Editing a minibinder against a YqaJ viral recombinase domain-containing protein

The target is a YqaJ viral recombinase domain-containing protein from Eumetazoa, possibly a single domain of it: MLKWGTMNECEGVRAFTTATQMQVHESGLWLSQTGLLGASPDGLVGSSAVLEVKCPYGAREMTISEALHIKGFCVSKEGEKFSLREEHPYWHQVQGQLHLTARETCYFVVWTTKDSVIIPIARDDNWQPNLLALEDFFKAHMLPKLALPK

The starting design is a 93-residue minibinder: MIIIKLSSKEAEKVEKALEKLLESIEEEFPDDEEIRELIDREKDLFIGAIFIKERIEKGEISLEEYIDAVYNNNDEKAEELIQKIIDKIDKEQ

A model of the two together, with the target as the first chain:
């Protein structure tokens, strides 16, 4: 279960490259100026985009349309358009990646054994203040624990 | 800004260390819904801090200097310390 997403990430990347004909390059870990925050997209696309692949275990044998009926599923549909739900943790992961890489678009891929969807997500400038809140959280709660002996 | 490529083994080690740290924070504040919600939402962004901790444990920069710089909002000093880590990684390659 925990390994399902890792094992099938390459299938999501292949689905993306097949559908879009865009090349995906390895990303690496991107750090903020202080190193307190980091993000590691699943790939880079061109100079202005990142790629993030999700292979949800609970929907692994469903189409995306079927998976919409799972309570709390990361994707919703309005009319004919699929969207990443902004209240879902994946929205925040995507925005963190976009802000730390200074890129404009995330191609958010949800892959199952039945099909996949590619959802372009724009960097949201209204999310930027969360970076300060996250650094404050780190200073208050995580940094003291890093200073302790193992 | 700064790009660091991790092997699969190193990435797994960092992820496990992050999980342990976050569990410790949740145990310290078991009834704090705001902390739990923030961790659930944003945990992936703290992976950089764990990477830095590992390099500090290897002796590449001083833990006390880094923590002091961060607590005093001395971004230039924190960046200088991080650059030493990057320079060392570049030399290893």
């Amino acid at each position: 279960m925990l390994k399902w997403g890792t094992m099938n990430e390459c299938e999501g990347v292949r689905a993306f490259t097949t559908a879009t004909q865009m090349q995906v390059h390895e990303s690496g870990l991107w750090l903020s100026q202080t190193g307190l925050l980091g993000a590691s997209p699943d790939g880079l696309v061109g100079s202005s985009a990142v790629l993030e692949v999700k292979c949800p275990y609970g929907a692994r044998e469903m189409t995306i349309s079927e998976a919409l009926h799972i309570k709390g599923f990361c994707v919703s549909k309005e009319g004919e358009k699929f969207s990443l739900r902004e209240e879902h943790p994946y929205w925040h992961q995507v925005q963190g990646q976009l802000h730390l890489t200074a890129r404009e678009t995330c191609y958010f891929v949800v892959w199952t054994t039945k099909d996949s969807v590619i959802i372009p997500i724009a960097r949201d400038d209204n999310w930027q203040p969360n970076l300060l809140a996250l650094e404050d959280f780190f200073k208050a709660h995580m940094l003291p624990k890093l200073a302790l002996p193992k | 800004m700064i790009i660091i490529k991790l092997s699969s083994k190193e990435a797994e080690k960092v992820e496990k260390a992050l999980e342990k740290l976050l569990e410790s924070i949740e145990e310290e504040f078991p009834d704090d819904e705001e902390i739990r919600e923030l961790i659930d939402r944003e945990k992936d962004l703290f992976i950089g801090a764990i990477f830095i901790k590992e390099r500090i444990e290897k002796g590449e920069i001083s833990l006390e200097e880094y923590i002091d710089a961060v607590y005093n909002n001395n971004d230039e000093k924190a960046e200088e310390l991080i650059q030493k880590i990057i320079d060392k990684i570049d030399k290893e390659q």

Every structure and every effect on binding described here is a computed prediction, not a measurement.

The first candidate makes the edits R41→W and E79→D. R41, on the binder's second helix, lies against target H92, while E79, on its fourth, hydrogen bonds to target Q33. The pair ranks lower than the starting design, which remains the working design. The tryptophan still rests on H92, and the aspartate touches Q33 without the hydrogen bond. Its shorter reach may be the problem, though the tryptophan could also contribute.

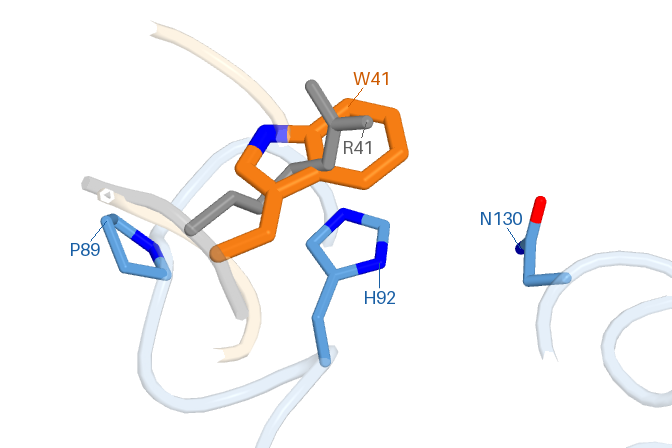
R41→W beside target P89, H92 and N130, with the old side chain in gray, the new one in orange and target residues in blue. The close-ups each come from a single predicted structure, whose polar contacts are dashed; the text goes by what most predictions agree on, which may be fewer bonds.

The next candidate combines R41→V, at the same contact with target H92, and V70→W. V70, on the binder's third helix, sits among target L36, K139 and L143. This scores far below the working design. No reliable bound arrangement is predicted, so there are no new contacts to read. Tryptophan may simply be too large for the space valine fills, but R41→V cannot be cleared.

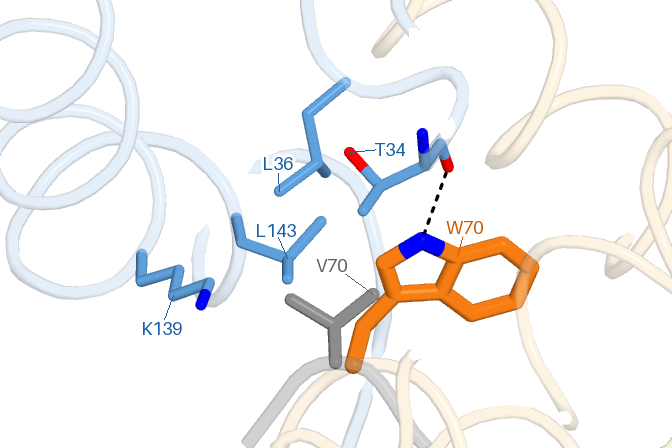
V70→W with target T34, L36, K139 and L143.

A49→V changes a second-helix residue that touches target F138, and Y71→P replaces a third-helix tyrosine that leans on target L143 and hydrogen bonds to the backbone of target K139. The candidate ranks lower. The valine reaches target L146 as well, but the proline makes no lasting contact, and nearby binder residues V70 and N73 lose their hold on K139. Proline may distort the end of this helix, or valine may crowd a close approach.

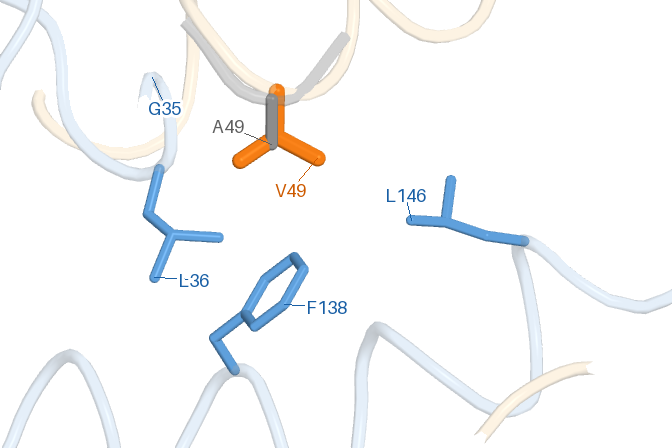
A49→V with target G35, L36, F138 and L146.

Binder F29, in a loop, rests on target H141, and I82, on the fourth helix, only grazes target L31, T34 and G35. With F29→N and I82→H, the design scores below the working design. The asparagine hardly reaches H141. The histidine gains a hydrogen bond to the backbone of target Q33, but binder D75 and A78 come away from target T34. The new bond apparently does not repay the lost packing.

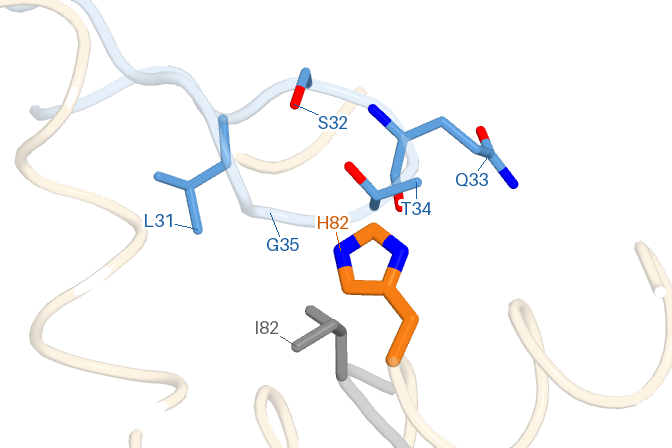
I82→H with target L31, S32, Q33, T34 and G35.

S24→Q replaces a first-helix serine that hydrogen bonds to target K145, and Y71→N replaces the tyrosine lying against target K139 and L143. The ranking is essentially unchanged, and the working design stays. Both hydrogen bonds disappear, and the new side chains only brush K145 and L143. That suggests neither bond, nor the tyrosine ring, is essential.

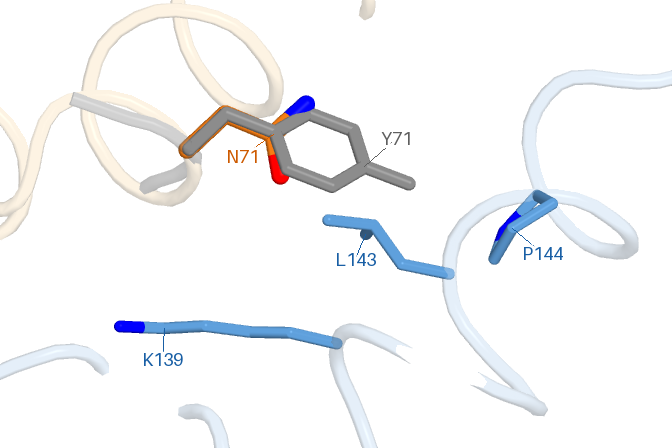
Y71→N with target K139, L143 and P144.

Another candidate pairs Y71→F, at that same tyrosine, with A78→E, where the fourth-helix alanine meets target T34. It ranks lower. The phenylalanine keeps L143 and the glutamate keeps T34, but binder Y66 loses its hydrogen bond to the T34 backbone and binder D75 loses contact too. Since the previous candidate tolerates losing the tyrosine hydroxyl, suspicion falls on the larger, charged glutamate, which may disturb the fit around T34.

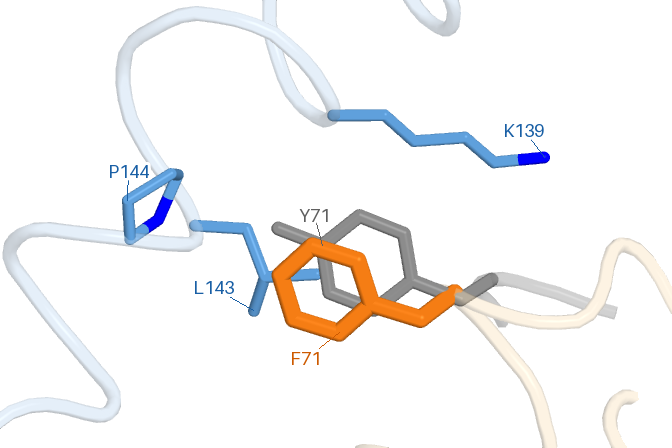
Y71→F with target K139, L143 and P144.

S24→E revisits the serine bonded to target K145, together with F46→L. F46, on the second helix, sits in a hydrophobic patch formed by target L37, L134, F137, F138 and M142. The result is about level with the working design and is not kept. The glutamate forms no salt bridge with K145. The leucine lets go of L37 and F138 but holds the rest, while binder A49 picks up M142, so a smaller hydrophobic side chain seems adequate.

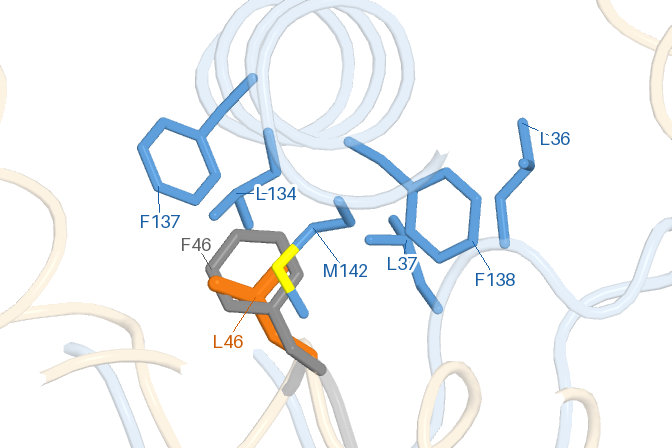
F46→L with target L36, L37, L134, F137, F138 and M142.

Next come A49→G, removing the methyl group that touches target F138, and V70→I, enlarging the side chain among target L36, K139 and L143. This candidate ranks far higher and becomes the working design, with both edits carried forward. G49 makes backbone-to-backbone hydrogen bonds with target G35 and L36, and I70 adds target T34 to the valine's contacts. Binder L21 and I50 now reach target L146, and binder L22 reaches target M142. Glycine probably lets the helix settle closer to the target loop while isoleucine fills its space more fully, though their shares cannot be separated.

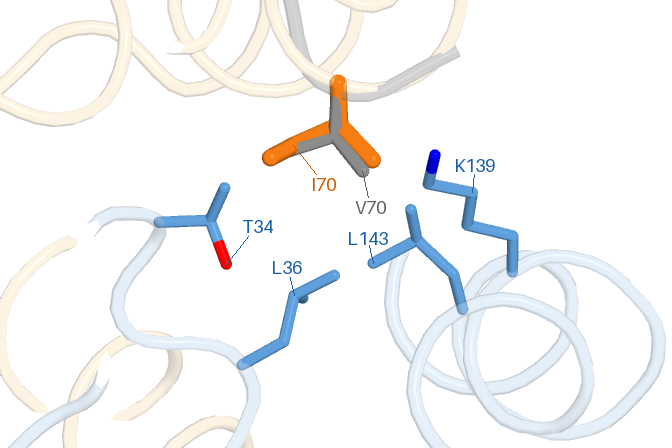
V70→I with target T34, L36, K139 and L143.

L18→H alters a first-helix leucine that just brushes target M142, and E79→K reverses the charge of the residue hydrogen bonded to target Q33. Together they score below the working design. The histidine has no persistent contact, the lysine touches Q33 without bonding, and binder L22 and I25 lose target M142 and H141, respectively. As with aspartate at 79, a lost bond accompanies a lower rank, although a polar residue at 18 may also unsettle the first helix.

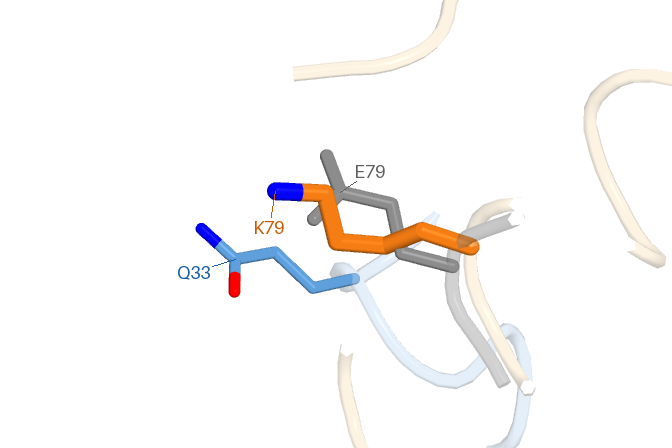
E79→K beside target Q33.

The following candidate carries I52→Y, at a second-helix residue resting on target G35, and I70→L, at the isoleucine nestled among target T34, L36, K139 and L143. It ranks far lower. The tyrosine finds no stable partner, the leucine only skims T34, and binder Y66 loses its bond to the T34 backbone. Leucine is the same size as isoleucine but branches differently, so shape may matter here. Equally, the bulky tyrosine may push the binder off the loop.

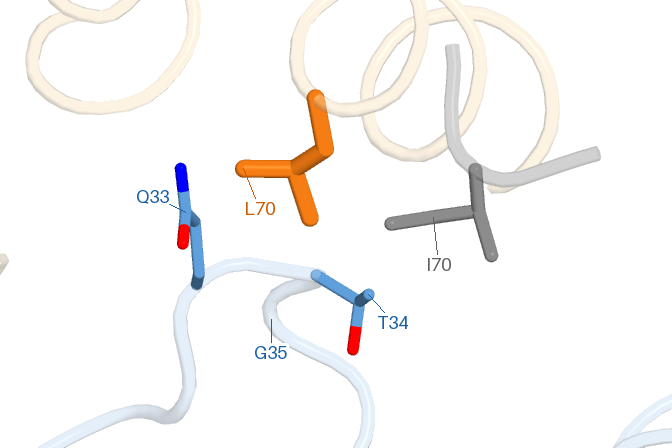
I70→L with target Q33, T34 and G35, the old binder laid onto the new pose.

M1→Q changes the binder's first residue, which touches target W30, L100 and T101. With it comes L45→P, at a second-helix leucine that contacts target G96, W127 and L134 and makes a backbone hydrogen bond with target G38. This candidate scores above the working design and replaces it, so both edits stay. Q1 keeps only W30. P45 lies against target L37, L100 and L134 and retains the G38 bond, necessarily through its carbonyl, while binder I47 gains target L29 and A39. The compact ring may seat this stretch more snugly, but the glutamine could share the credit.

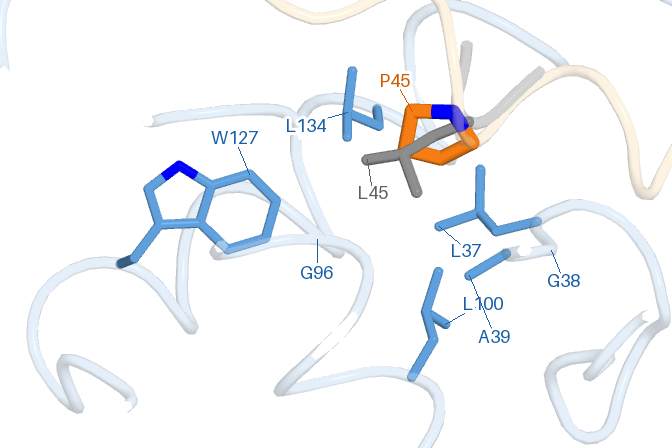
L45→P with target L37, G38, A39, G96, L100, W127 and L134.

On the second helix, L38 lies against target L134 and F137, and E42 hydrogen bonds to target H92. Making L38→I and E42→T leaves the ranking about where it was, and neither is adopted. The isoleucine keeps only F137, while the threonine gives up the bond but touches both H92 and L134. One residue may be covering for the other at L134.

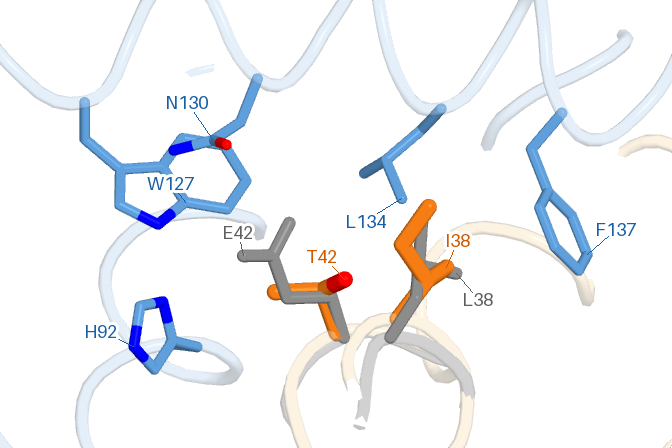
E42→T and L38→I with target H92, W127, N130, L134 and F137.

S24→E returns, now that the serine only grazes target K145, alongside I82→V, which trims a side chain resting on target G35. The candidate ties, roughly, with the working design, which stands. The glutamate again scarcely meets K145, and the valine makes only glancing contact with the target loop around G35. Both positions seem peripheral.

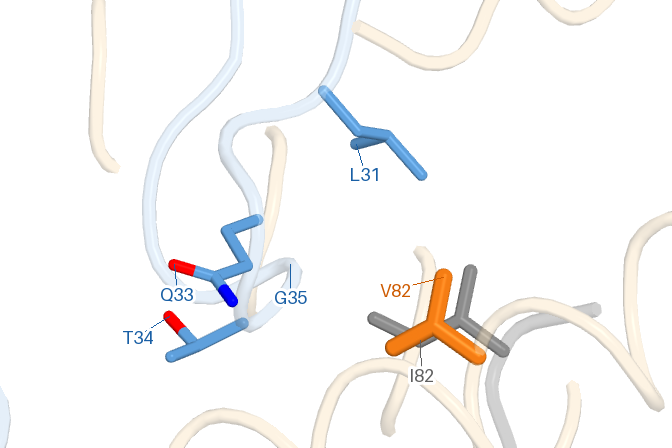
I82→V with target L31, Q33, T34 and G35.

I3→V shortens a residue on the binder's opening strand that lies against target W30, and E57→K reverses a second-helix charge with no regular target contact. The rank hardly moves, so these are set aside. Valine still covers W30 and the lysine stays clear of the target. Valine, like isoleucine, suits a strand, which probably makes it an easy substitute.

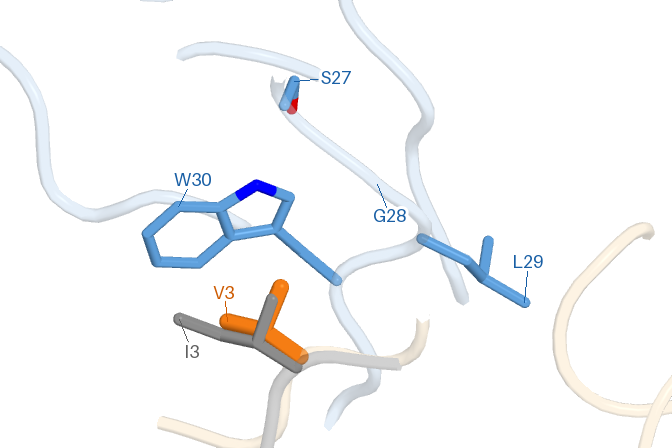
I3→V with target S27, G28, L29 and W30.

Binder K53, on the second helix, touches target L146 and sits near the like charge of target K150, while Y66, on the third, hydrogen bonds to the backbone of target T34. The edits K53→A and Y66→K score far below the working design. The alanine still touches L146 and the lysine still bonds to T34, yet binder I70 loses T34 and target L36, and binder I25 loses target M142. The tyrosine ring may brace the packing around I70 in a way a flexible lysine cannot. Any relief of charge repulsion at 53 is evidently outweighed.

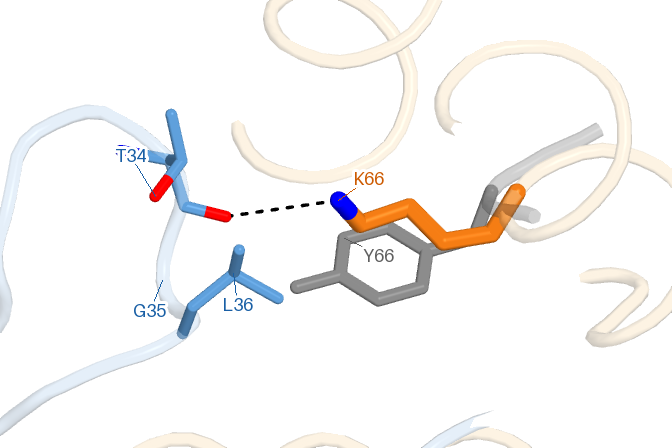
Y66→K with target T34, G35 and L36.

K5→H replaces a loop lysine that hydrogen bonds to the backbone of target E26, and I70→S replaces the isoleucine among target T34, L36, K139 and L143. This ranks far lower. The histidine only brushes target S27 and G28, and the serine makes a backbone hydrogen bond to K139 but none of the isoleucine's packing. Losing that nonpolar filling is the likelier cause, though the edit at 5 may add to it.

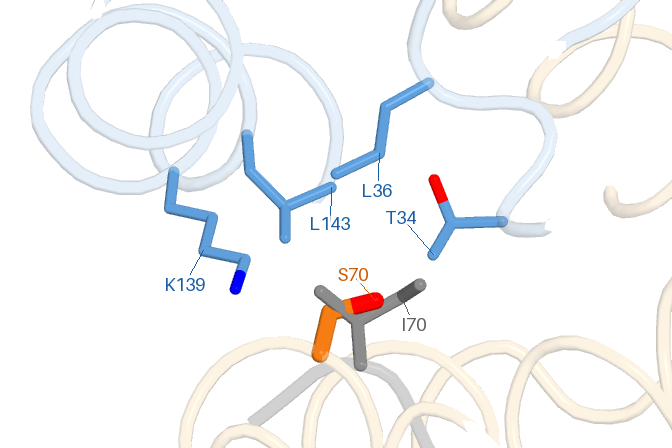
I70→S with target T34, L36, K139 and L143.

The best design overall carries M1→Q, L45→P, A49→G and V70→I, and ranks far higher than the start, with a confidently predicted interface: QIIIKLSSKEAEKVEKALEKLLESIEEEFPDDEEIRELIDREKDPFIGGIFIKERIEKGEISLEEYIDAIYNNNDEKAEELIQKIIDKIDKEQ

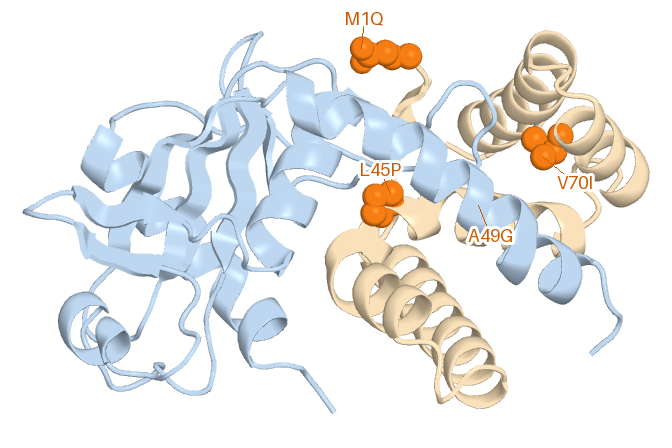
The whole final complex, with the target in pale blue, the binder in pale orange and the side chains that differ from the start as orange spheres.

The predictions favor a binder that fits closely against the target loop from T34 to G38, though paired edits make each residue's role an inference. They favor glycine at binder position 49, where the backbones meet, compact proline at 45, and isoleucine at 70, ideally backed by tyrosine at 66. Every candidate placing tryptophan, leucine or serine at 70 ranks far lower.

Around that center, the modelled interface relies on binder I2 and I4 pairing as a strand with target L31 and L29, and on hydrophobic side chains at binder 21, 25, 38 and 46 covering the target helix from L134 to L146. Glutamate at 79 appears worth keeping for its bond to target Q33. Conservative changes at 3, 38, 46 and 82 seem tolerated, as do the polar swaps at 24, 42 and 57 and asparagine at 71. The predictions argue against added bulk beside the loop at 49, 52 or 78, proline at 71, and trading nonpolar packing for an extra hydrogen bond.